# Antibody variants against a glutaredoxin domain-containing protein

Target, a glutaredoxin domain-containing protein: MKKLVKFEQPGCTPCAMVSNYLKEELNVPHESVDVTVHPEFAAHYELASVPTVLLLEVAKQEDVIGEELGRSIKFNPEELDELVEKLRS

Starting antibody Fv, with heavy (H:) and light (L:) chains each numbered sequentially: VH: EVQLVQSGAEVKKPGSSVKVSCKASGGTFSNLEISWVRQAPGQGLEWMGVIFNINGKTNYAQKFQGRVTITADESTSTAYMELSSLRSEDTAVYYCARGGDENRFYGYLFYWGQGTLVTVSS VL: NFMLTQPHSVSESPGKTVTISCTRSSGSVGRYYYQWYQQRPGSAPTTVIYDDDKRPSGVPDRFSGSIDSSSNSASLTISGLKTEDEADYYCQSEDDSPTTWVFGGGTKLTVL

This is the structural model for those sequences.
């Protein structure tokens, strides 16, 4: 199953902009993961920065480890649109 | 206070290997990445690779793939960089570096070791 | 795989302003974060700008960073130049995935 996961940290203004865009403009759910609490996920996906949104193929809805199908870095509406198009396809 | 202390200078023959250590103190070793960067005499900085200490995952610059091995020993809070098949062009100062504190978990090189000169000559 | 291109050297008088460019060879400059490091002779580098435009504690506010989409470049600007600013300056950024970091070739700043 496919899901969106946004990696974030406290005090990250562009992380909030991403969540707002996904909710208000694209009307899609996403999971948020704080990389300061879960550094193992940031290391697993080799994340250089936050926000980073991954489109994942996972075995169970609660999973955060899965196959990466796409990635969006910073607040990038065009990339977020592309991830959501893939999510829905 | 985060400090990175590197092993001393080395003189090596072509074709041999070198292993440089980087001992971390202060901060949390297991939750941070350690990068290795080198600088040949009179030249710029060159990123070699990184280890993510939490799970031991590594990522190497393409130029060094197959010659560099970066490891970490959590019990001693020490990272290592081993470079094999040394050539005269590998003469450089080798730095370890890690990202900043929790404000940007893995972002960039904020704390730097003092550097280790490796000289490759016959 | 990408490159960051900096001018080899720049010079300017004390009290003036200098801008050092960092042009990205591929990918949109605005997609990535840019760091700037200062290195004085015989010393390890130190960070003067991170995340495009943020200063670490202790770095004077006369150091600033910016992004220019039209030239696909990041810039370090140093105003009110002091003789102590004479150093080599490196930009650095990342690629998409896996995470790899690239330094620019460096710029020698001379304060005359």
């Amino acid at each position: 199953m496919k899901k969106l996961v946004k990696f974030e940290q406290p005090g990250c203004t562009p992380c909030a902009m991403v969540s707002n865009y996904l909710k208000e403009e694209l009307n899609v759910p996403h999971e948020s993961v704080d990389v300061t609490v879960h550094p193992e996920f940031a290391a697993h996906y080799e994340l250089a920065s936050v926000p980073t949104v991954l489109l994942l193929e996972v075995a169970k809805q609660e999973d955060v480890i899965g196959e990466e199908l796409g990635r969006s870095i910073k607040f990038n509406p065009e990339e977020l649109d592309e991830l959501v198009e893939k999510l829905r396809s | 206070e985060v400090q990175l202390v590197q092993s001393g200078a080395e003189v090596k023959k072509p074709g041999s290997s070198v292993k440089v250590s980087c001992k971390a103190s202060g901060g949390t070793f297991s939750n941070l990445e350690i990068s290795w960067v080198r600088q040949a005499p009179g030249q710029g900085l060159e990123w070699m690779g990184v280890i993510f200490n939490i799970n031991g995952k590594t990522n190497y610059a393409q130029k060094f793939q197959g010659r560099v091995t970066i490891t970490a020993d959590e019990s001693t809070s020490t990272a290592y960089m081993e470079l094999s098949s040394l050539r005269s062009e590998d003469t450089a100062v080798y730095y370890c570096a890690r990202g900043g504190d929790e404000n940007r978990f893995y972002g960039y090189l904020f704390y730097w070791g003092q550097g280790t000169l490796v000289t490759v000559s016959s | 795989n990408f490159m960051l291109t900096q001018p080899h050297s720049v010079s300017e008088s004390p009290g003036k302003t200098v801008t050092i460019s960092c042009t990205r060879s591929s990918g949109s400059v605005g997609r990535y974060y840019y760091q700037w490091y200062q290195q004085r002779p015989g010393s390890a580098p130190t960070t003067v700008i991170y995340d495009d435009d943020k200063r670490p504690s202790g770095v004077p506010d006369r150091f600033s960073g910016s992004i220019d989409s039209s030239s696909n470049s990041a810039s370090l600007t140093i105003s009110g130049l002091k003789t102590e600013d004479e150093a080599d300056y490196y930009c650095q950024s990342e690629d998409d995935s896996p995470t790899t970091w690239v330094f620019g070739g460096g710029t020698k700043l001379t304060v005359l």

All structures and binding outcomes here are computed predictions that await experimental testing.

## Round 1

Q: H:F105 rests against target V35, P39 and A42, while H:D101 makes no lasting contact. Would H:D101N/H:F105L hurt the binder's grip?

A: Yes, it is predicted to weaken binding. No reliable pose emerges, and the two effects cannot be separated. The starting design remains the parent sequence, meaning the best so far.

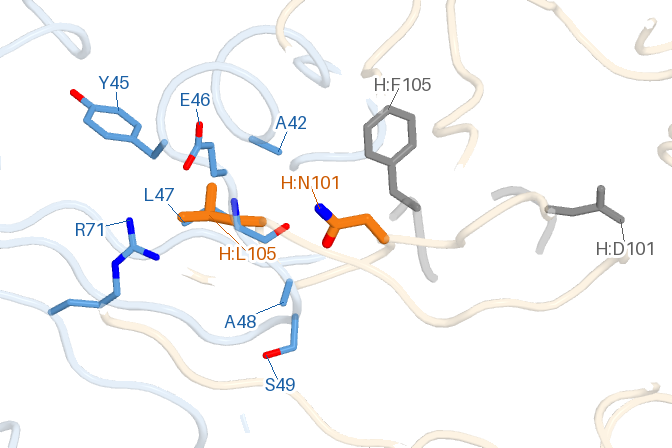
H:D101N/H:F105L is overlaid on the earlier pose near target A42 and Y45 to S49, with old side chains gray, new ones orange and target residues blue. Dashes in these pictures mark polar contacts in a single prediction; the discussion ignores those that don't recur across predictions.

## Round 2

Q: H:E33 has no stable partner, H:F105 meets target V35, P39 and A42, and the L:G30 backbone hydrogen-bonds to target K74. Does H:E33T/H:F105L/L:G30S improve binding, or is it a liability?

A: It improves predicted binding and becomes the parent sequence. L:S30 keeps the backbone bond, H:T33 stays unengaged, and H:L105 grazes target Q9. H:R104 now packs against that glutamine, while H:N31 loosens from target P39. These contacts do not explain the gain, but it casts suspicion on H:D101N in round 1.

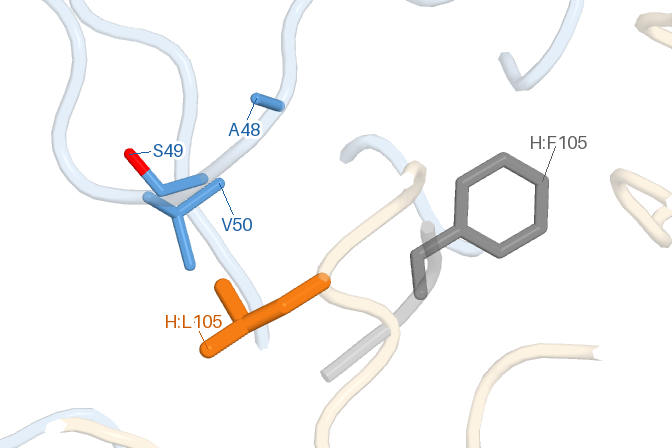
H:F105L appears near target A48, S49 and V50, with the old binder overlaid on the new pose.

## Round 3

Q: H:R104 lies against target Q9, and the L:S30 backbone bonds to target K74. Does H:R104G/L:S30G raise, lower or preserve binding?

A: It roughly preserves predicted binding, so the parent sequence stays. H:G104 brushes target Q9, V35 and T36, and H:G107 gains a backbone bond with target A48. The bond to target K74 survives, presumably because it needs no binder side chain.

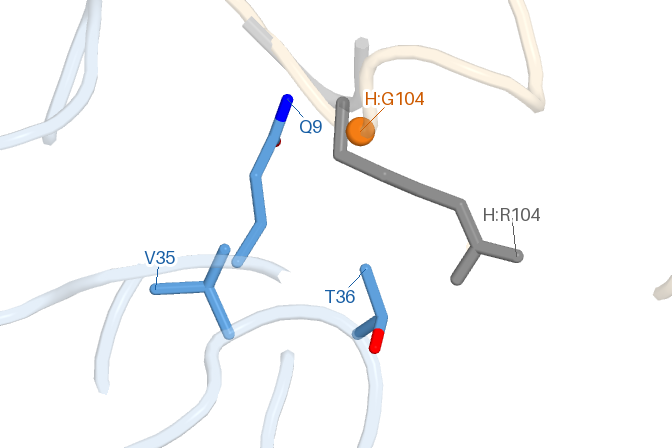
H:R104G is shown beside target Q9, V35 and T36.

## Round 4

Q: H:F52 covers target A43 and E46, and H:R104 touches target Q9. Would H:F52L/H:R104G hurt the binder's grip?

A: Yes, predicted binding weakens greatly, with no dependable pose. Since H:R104G is tolerated in round 3, losing the broad aromatic face of H:F52 is the likelier cause. The parent sequence stands.

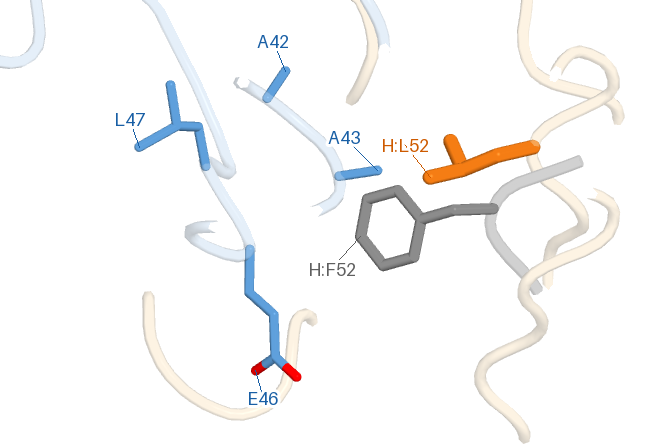
H:F52L is shown with target A42, A43, E46 and L47.

## Round 5

Q: H:N55 skims target E40, A43 and H44, H:R104 meets target Q9, and L:D52 forms a salt bridge with target K74. Does H:N55I/H:R104H/L:D52Y improve binding, or is it a liability?

A: It is a predicted liability and is set aside. The pose is uncertain. Removing the charge that pairs with target K74 plausibly contributes, though no substitution is isolated.

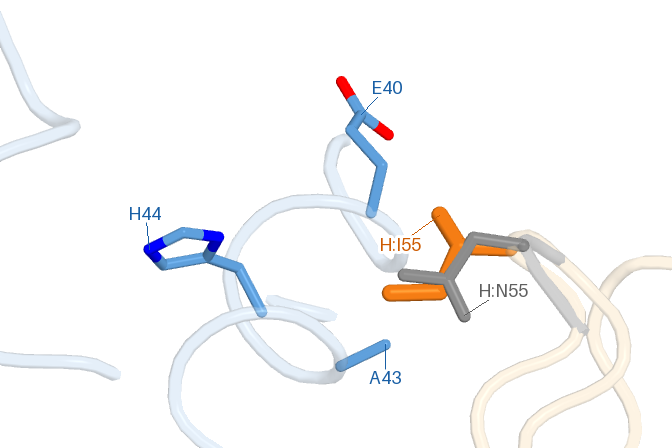
H:N55I is shown near target E40, A43 and H44.

## Round 6

Q: H:N31 grazes target T36 and P39, H:L105 brushes target Q9, and the L:S30 backbone bonds to target K74. Does H:N31I/H:L105G/L:S30E raise, lower or preserve binding?

A: Computed binding holds about steady, and the parent sequence is retained. H:I31 packs against target P39, the H:G105 and H:G107 backbones bond to target Q9 and A48 respectively, and L:E30 keeps its bond. Added contacts evidently need not improve a design.

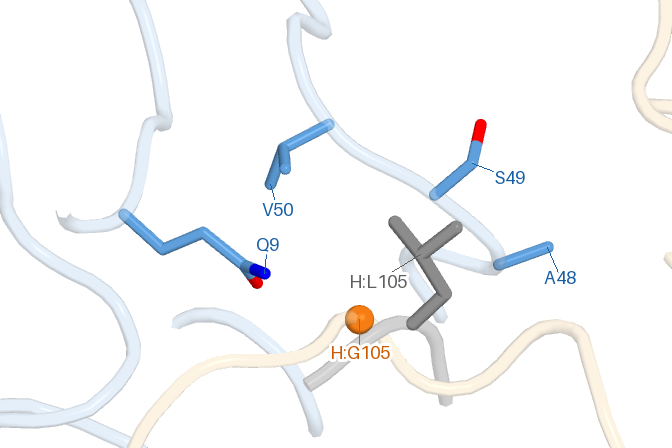
H:L105G is shown with target Q9, A48, S49 and V50.

## Round 7

Q: L:P98 has no lasting contact, and L:T99 hydrogen-bonds to the backbone of target E46. Would L:P98R/L:T99Y hurt the binder's grip?

A: No, it is predicted to improve it, and both substitutions enter the parent sequence. L:R98 forms a salt bridge with target E46. L:Y99 bonds backbone to backbone with that glutamate and lies against target L47 and A48, while H:Y106 gains contacts with target Q9 and V50. Charge pairing and fuller coverage of this loop may both help.

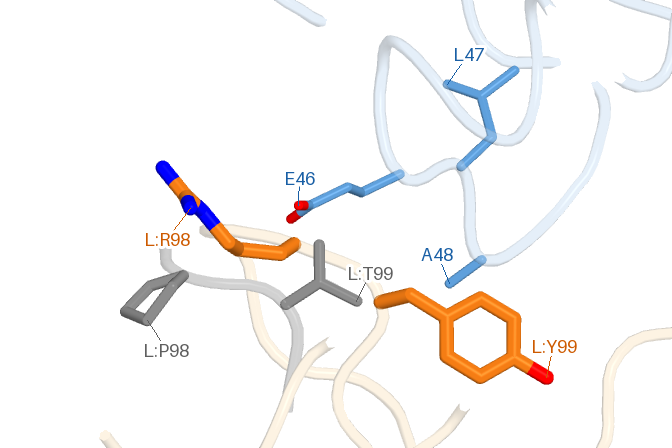
L:P98R/L:T99Y is shown beside target E46, L47 and A48.

## Round 8

Q: L:Y33 contacts target S49 and K74 and bonds to the target V50 backbone. L:D52 pairs with target K74, and L:R98 with target E46. Does L:Y33R/L:D52K/L:R98H improve binding, or is it a liability?

A: It is a severe predicted liability, leaving the parent sequence unchanged. No convincing pose forms. Both salt bridges are probably lost, and the new positive charges may repel target K74.

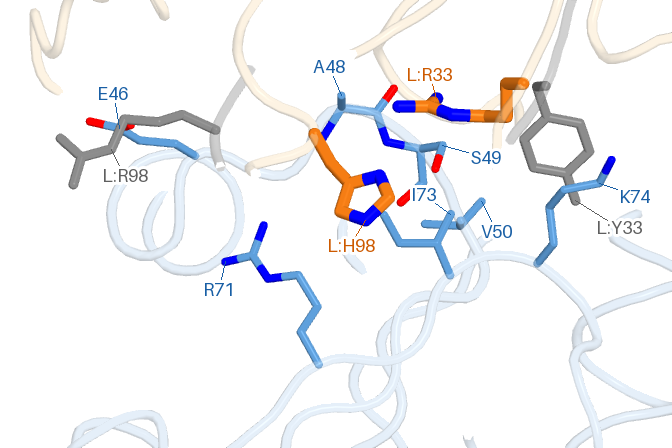
L:Y33R/L:R98H is overlaid on the earlier pose near target E46, S49, V50 and K74.

## Round 9

Q: L:E94 touches target A48, while L:Y99 covers target L47 and A48 and bonds to the target E46 backbone. Does L:E94H/L:Y99R raise, lower or preserve binding?

A: It raises predicted binding and becomes the parent sequence. The pose shifts, bringing H:L105 onto target L47 and A48, while L:H94 also meets that alanine. L:R99 forms salt bridges with target E46 and E68, which may outweigh its closeness to the positive target R71.

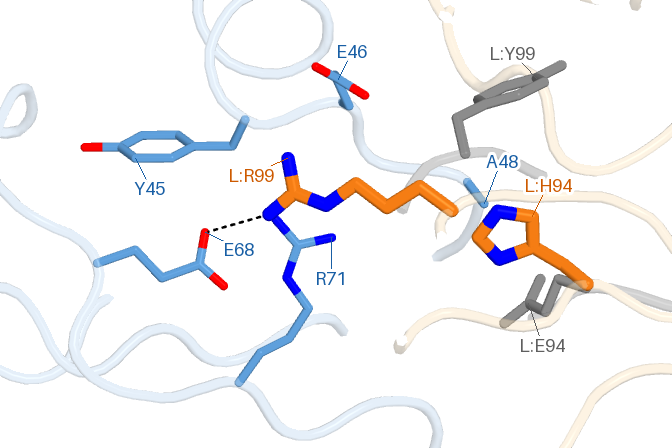
L:E94H/L:Y99R appears near target E46, A48, E68 and R71, with the old binder overlaid on the new pose.

## Round 10

Q: H:D101 has no stable target partner, and L:H94 rests on target A48. Would H:D101N/L:H94E hurt the binder's grip?

A: Yes, modelled binding weakens sharply, so neither substitution is kept. H:N101 stays unengaged and L:E94 only grazes target I73. L:R31 and L:R98 gain salt bridges, but heavy CDR3 loses packing against target P39, E46 and V50. H:D101 may help shape that binder loop.

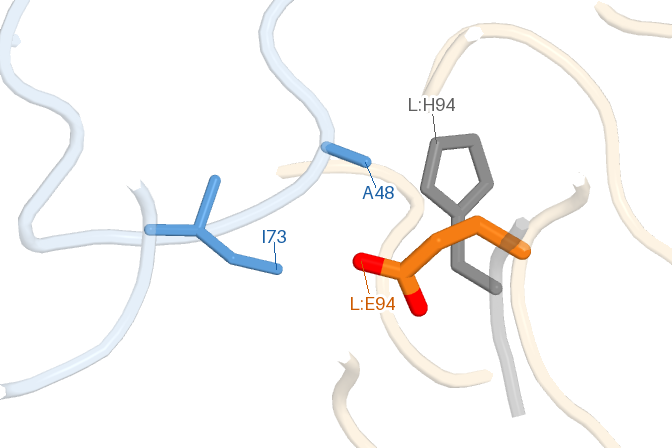
L:H94E is shown with target A48 and I73.

## Round 11

Q: H:D101 lacks a steady contact, while L:R99 pairs with target E46 and E68. Does H:D101N/L:R99T improve binding, or is it a liability?

A: It is a major predicted liability, and the parent sequence stays. There is no trustworthy pose. Threonine cannot replace arginine's salt bridges, and H:D101N again accompanies a decline, so both may contribute.

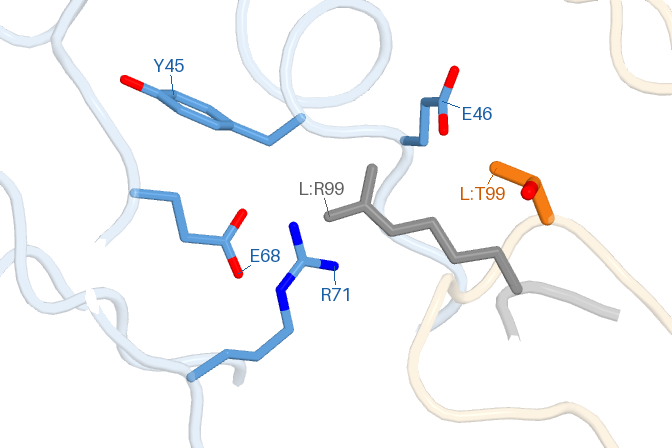
L:R99T is shown near target Y45, E46, E68 and R71.

## Round 12

Q: L:R99 bridges target E46 and E68, and L:W101 makes no persistent contact. Does L:R99T/L:W101L raise, lower or preserve binding?

A: It lowers predicted binding and is dropped. L:T99 merely brushes target E46, L:L101 stays unengaged, and L:D96 loses a salt bridge with target R71. Lost charge pairing is a likely explanation.

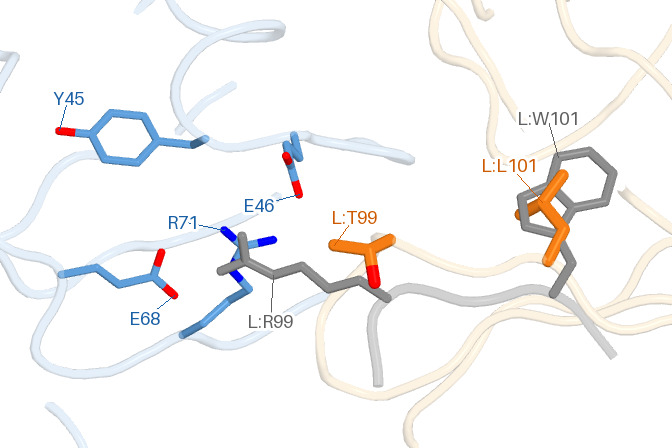
L:R99T/L:W101L is shown with target Y45, E46, E68 and R71.

## Round 13

Q: H:F52 lies against target A43 and E46, and H:I54 against target E40. Would H:F52V/H:I54K hurt the binder's grip?

A: Yes, binding is expected to be far weaker, and the parent sequence stands. In a shifted pose, H:V52 skims target V37, H:K54 skims target T36 and V37, and H:L105 leaves target S49 and V50. The target helix seems to prefer bulky nonpolar partners, despite its glutamate.

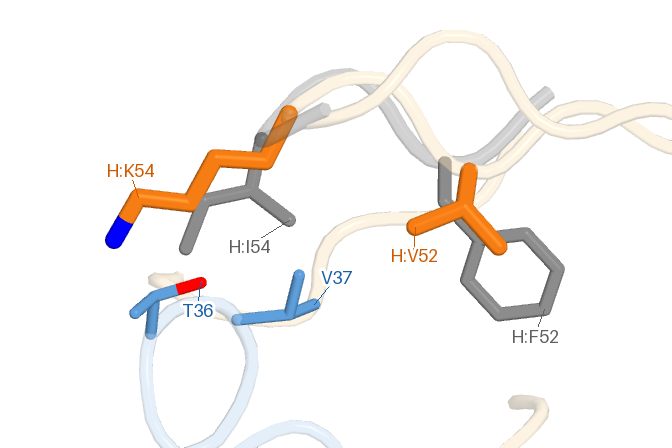
H:F52V/H:I54K appears near target T36 and V37, with the old binder overlaid on the new pose.

## Round 14

Q: H:Y106 covers target E46, L47 and A48, L:R99 pairs with target E46 and E68, and H:D101 has no steady partner. Does H:D101Q/H:Y106R/L:R99T improve binding, or is it a liability?

A: It is a large predicted liability and is not adopted. The pose is unresolved. Arginine may suit the nonpolar target L47 and A48 poorly, but changes at the other two positions also accompany earlier declines.

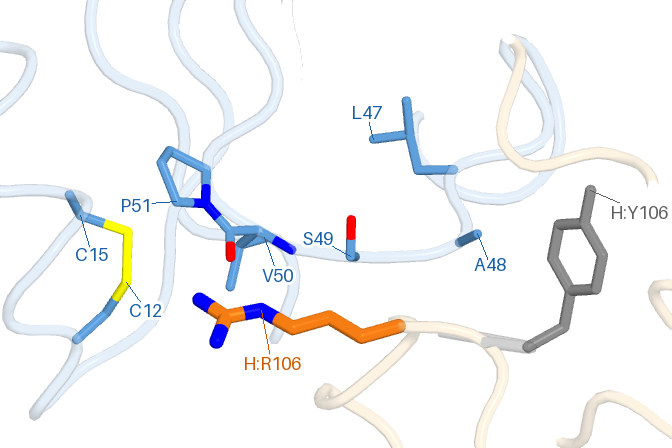
H:Y106R is overlaid on the earlier pose near target C12, C15 and L47 to P51.

## Round 15

Q: H:R104 meets target P39, H:L105 spans target L47 to V50, and H:Y106 covers target E46 to A48. Does H:R104G/H:L105N/H:Y106W raise, lower or preserve binding?

A: It lowers computed binding, so the parent sequence holds. H:G104 makes only glancing contacts, H:N105 packs against just target A48, and H:W106 bonds backbone to backbone with target L47. Reduced nonpolar coverage of the loop probably matters.

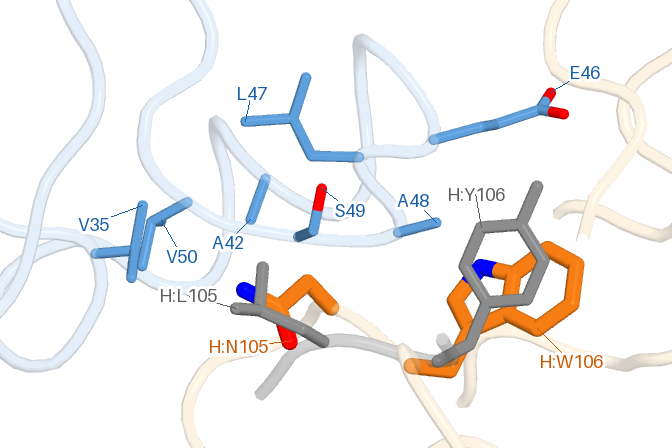
H:L105N/H:Y106W is shown with target V35, A42 and E46 to V50.

## Round 16

Q: H:I54 touches target E40, H:N103 grazes target Q9, and L:R99 bridges target E46 and E68. Would H:I54K/H:N103L/L:R99Y hurt the binder's grip?

A: Yes, predicted binding falls steeply, and the variant is discarded. No reliable pose shows why, although it removes the arginine's charge and shares H:I54K with round 13.

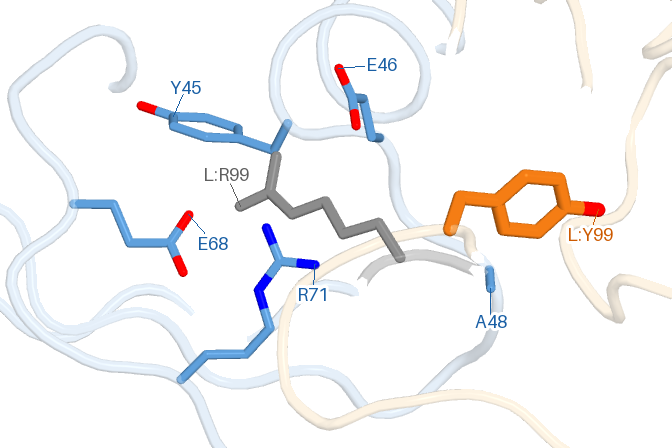
L:R99Y is shown near target E46, A48, E68 and R71.

## Round 17

Q: L:H94 rests on target A48, and L:W101 has no lasting contact. Does L:H94E/L:W101L improve binding, or is it a liability?

A: It improves predicted binding and becomes the parent sequence. L:E94 packs against target I73, while L:L101 remains unengaged. H:F52 and H:K57 gain contacts with target A42 and A43 respectively, though heavy CDR3 loses some packing. The benefit may be indirect. Both substitutions appear in weaker variants, suggesting that their partners in rounds 10 and 12 cause those declines, or that context matters.

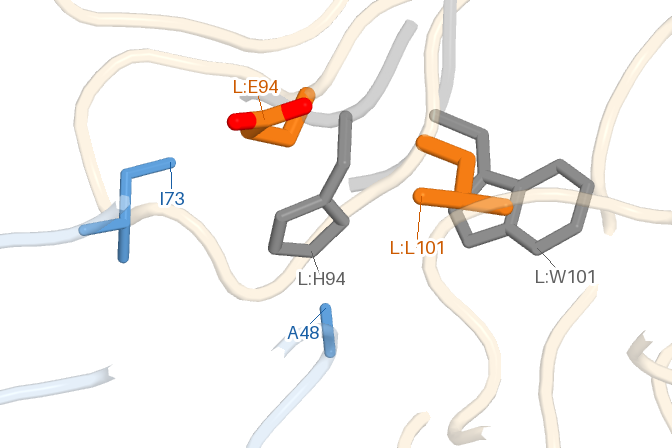
L:H94E/L:W101L is shown with target A48 and I73.

## What the predictions favor

The best design comes from round 17 and is predicted to bind far better than the start. It carries H:E33T/H:F105L/L:G30S/L:P98R/L:T99R/L:W101L.

Final sequence: VH: EVQLVQSGAEVKKPGSSVKVSCKASGGTFSNLTISWVRQAPGQGLEWMGVIFNINGKTNYAQKFQGRVTITADESTSTAYMELSSLRSEDTAVYYCARGGDENRLYGYLFYWGQGTLVTVSS VL: NFMLTQPHSVSESPGKTVTISCTRSSGSVSRYYYQWYQQRPGSAPTTVIYDDDKRPSGVPDRFSGSIDSSSNSASLTISGLKTEDEADYYCQSEDDSRRTLVFGGGTKLTVL

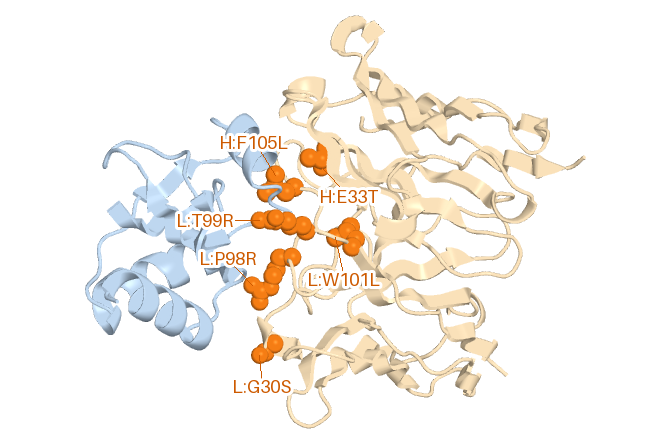
The final complex shows the target in pale blue and the binder in pale orange, with side chains that differ from the start as orange spheres.

The predictions favor aromatic and nonpolar side chains along target P39 to S49. H:F52 and H:I54 cover the helix, while H:L105 and H:Y106 cover the following loop, supported by backbone bonds to target A48.

They also favor complementary charges. H:K57 pairs with target E46, L:R99 with target E68, L:R98 with target E79, and L:R31 with target E78, E79 and E82. Target K74 is held by acidic L:D52, aromatic L:Y33 and the backbones of L:S30 and L:Y32. Light position 30 tolerates glycine, serine or glutamate.

The predictions discourage shrinking H:F52, placing lysine at H:I54, crowding target K74 with positive charge, or replacing L:D52, H:Y106 or L:R99. They also favor keeping H:D101 acidic, despite its lack of steady target contact. Because every variant combines substitutions, each of these preferences remains an inference.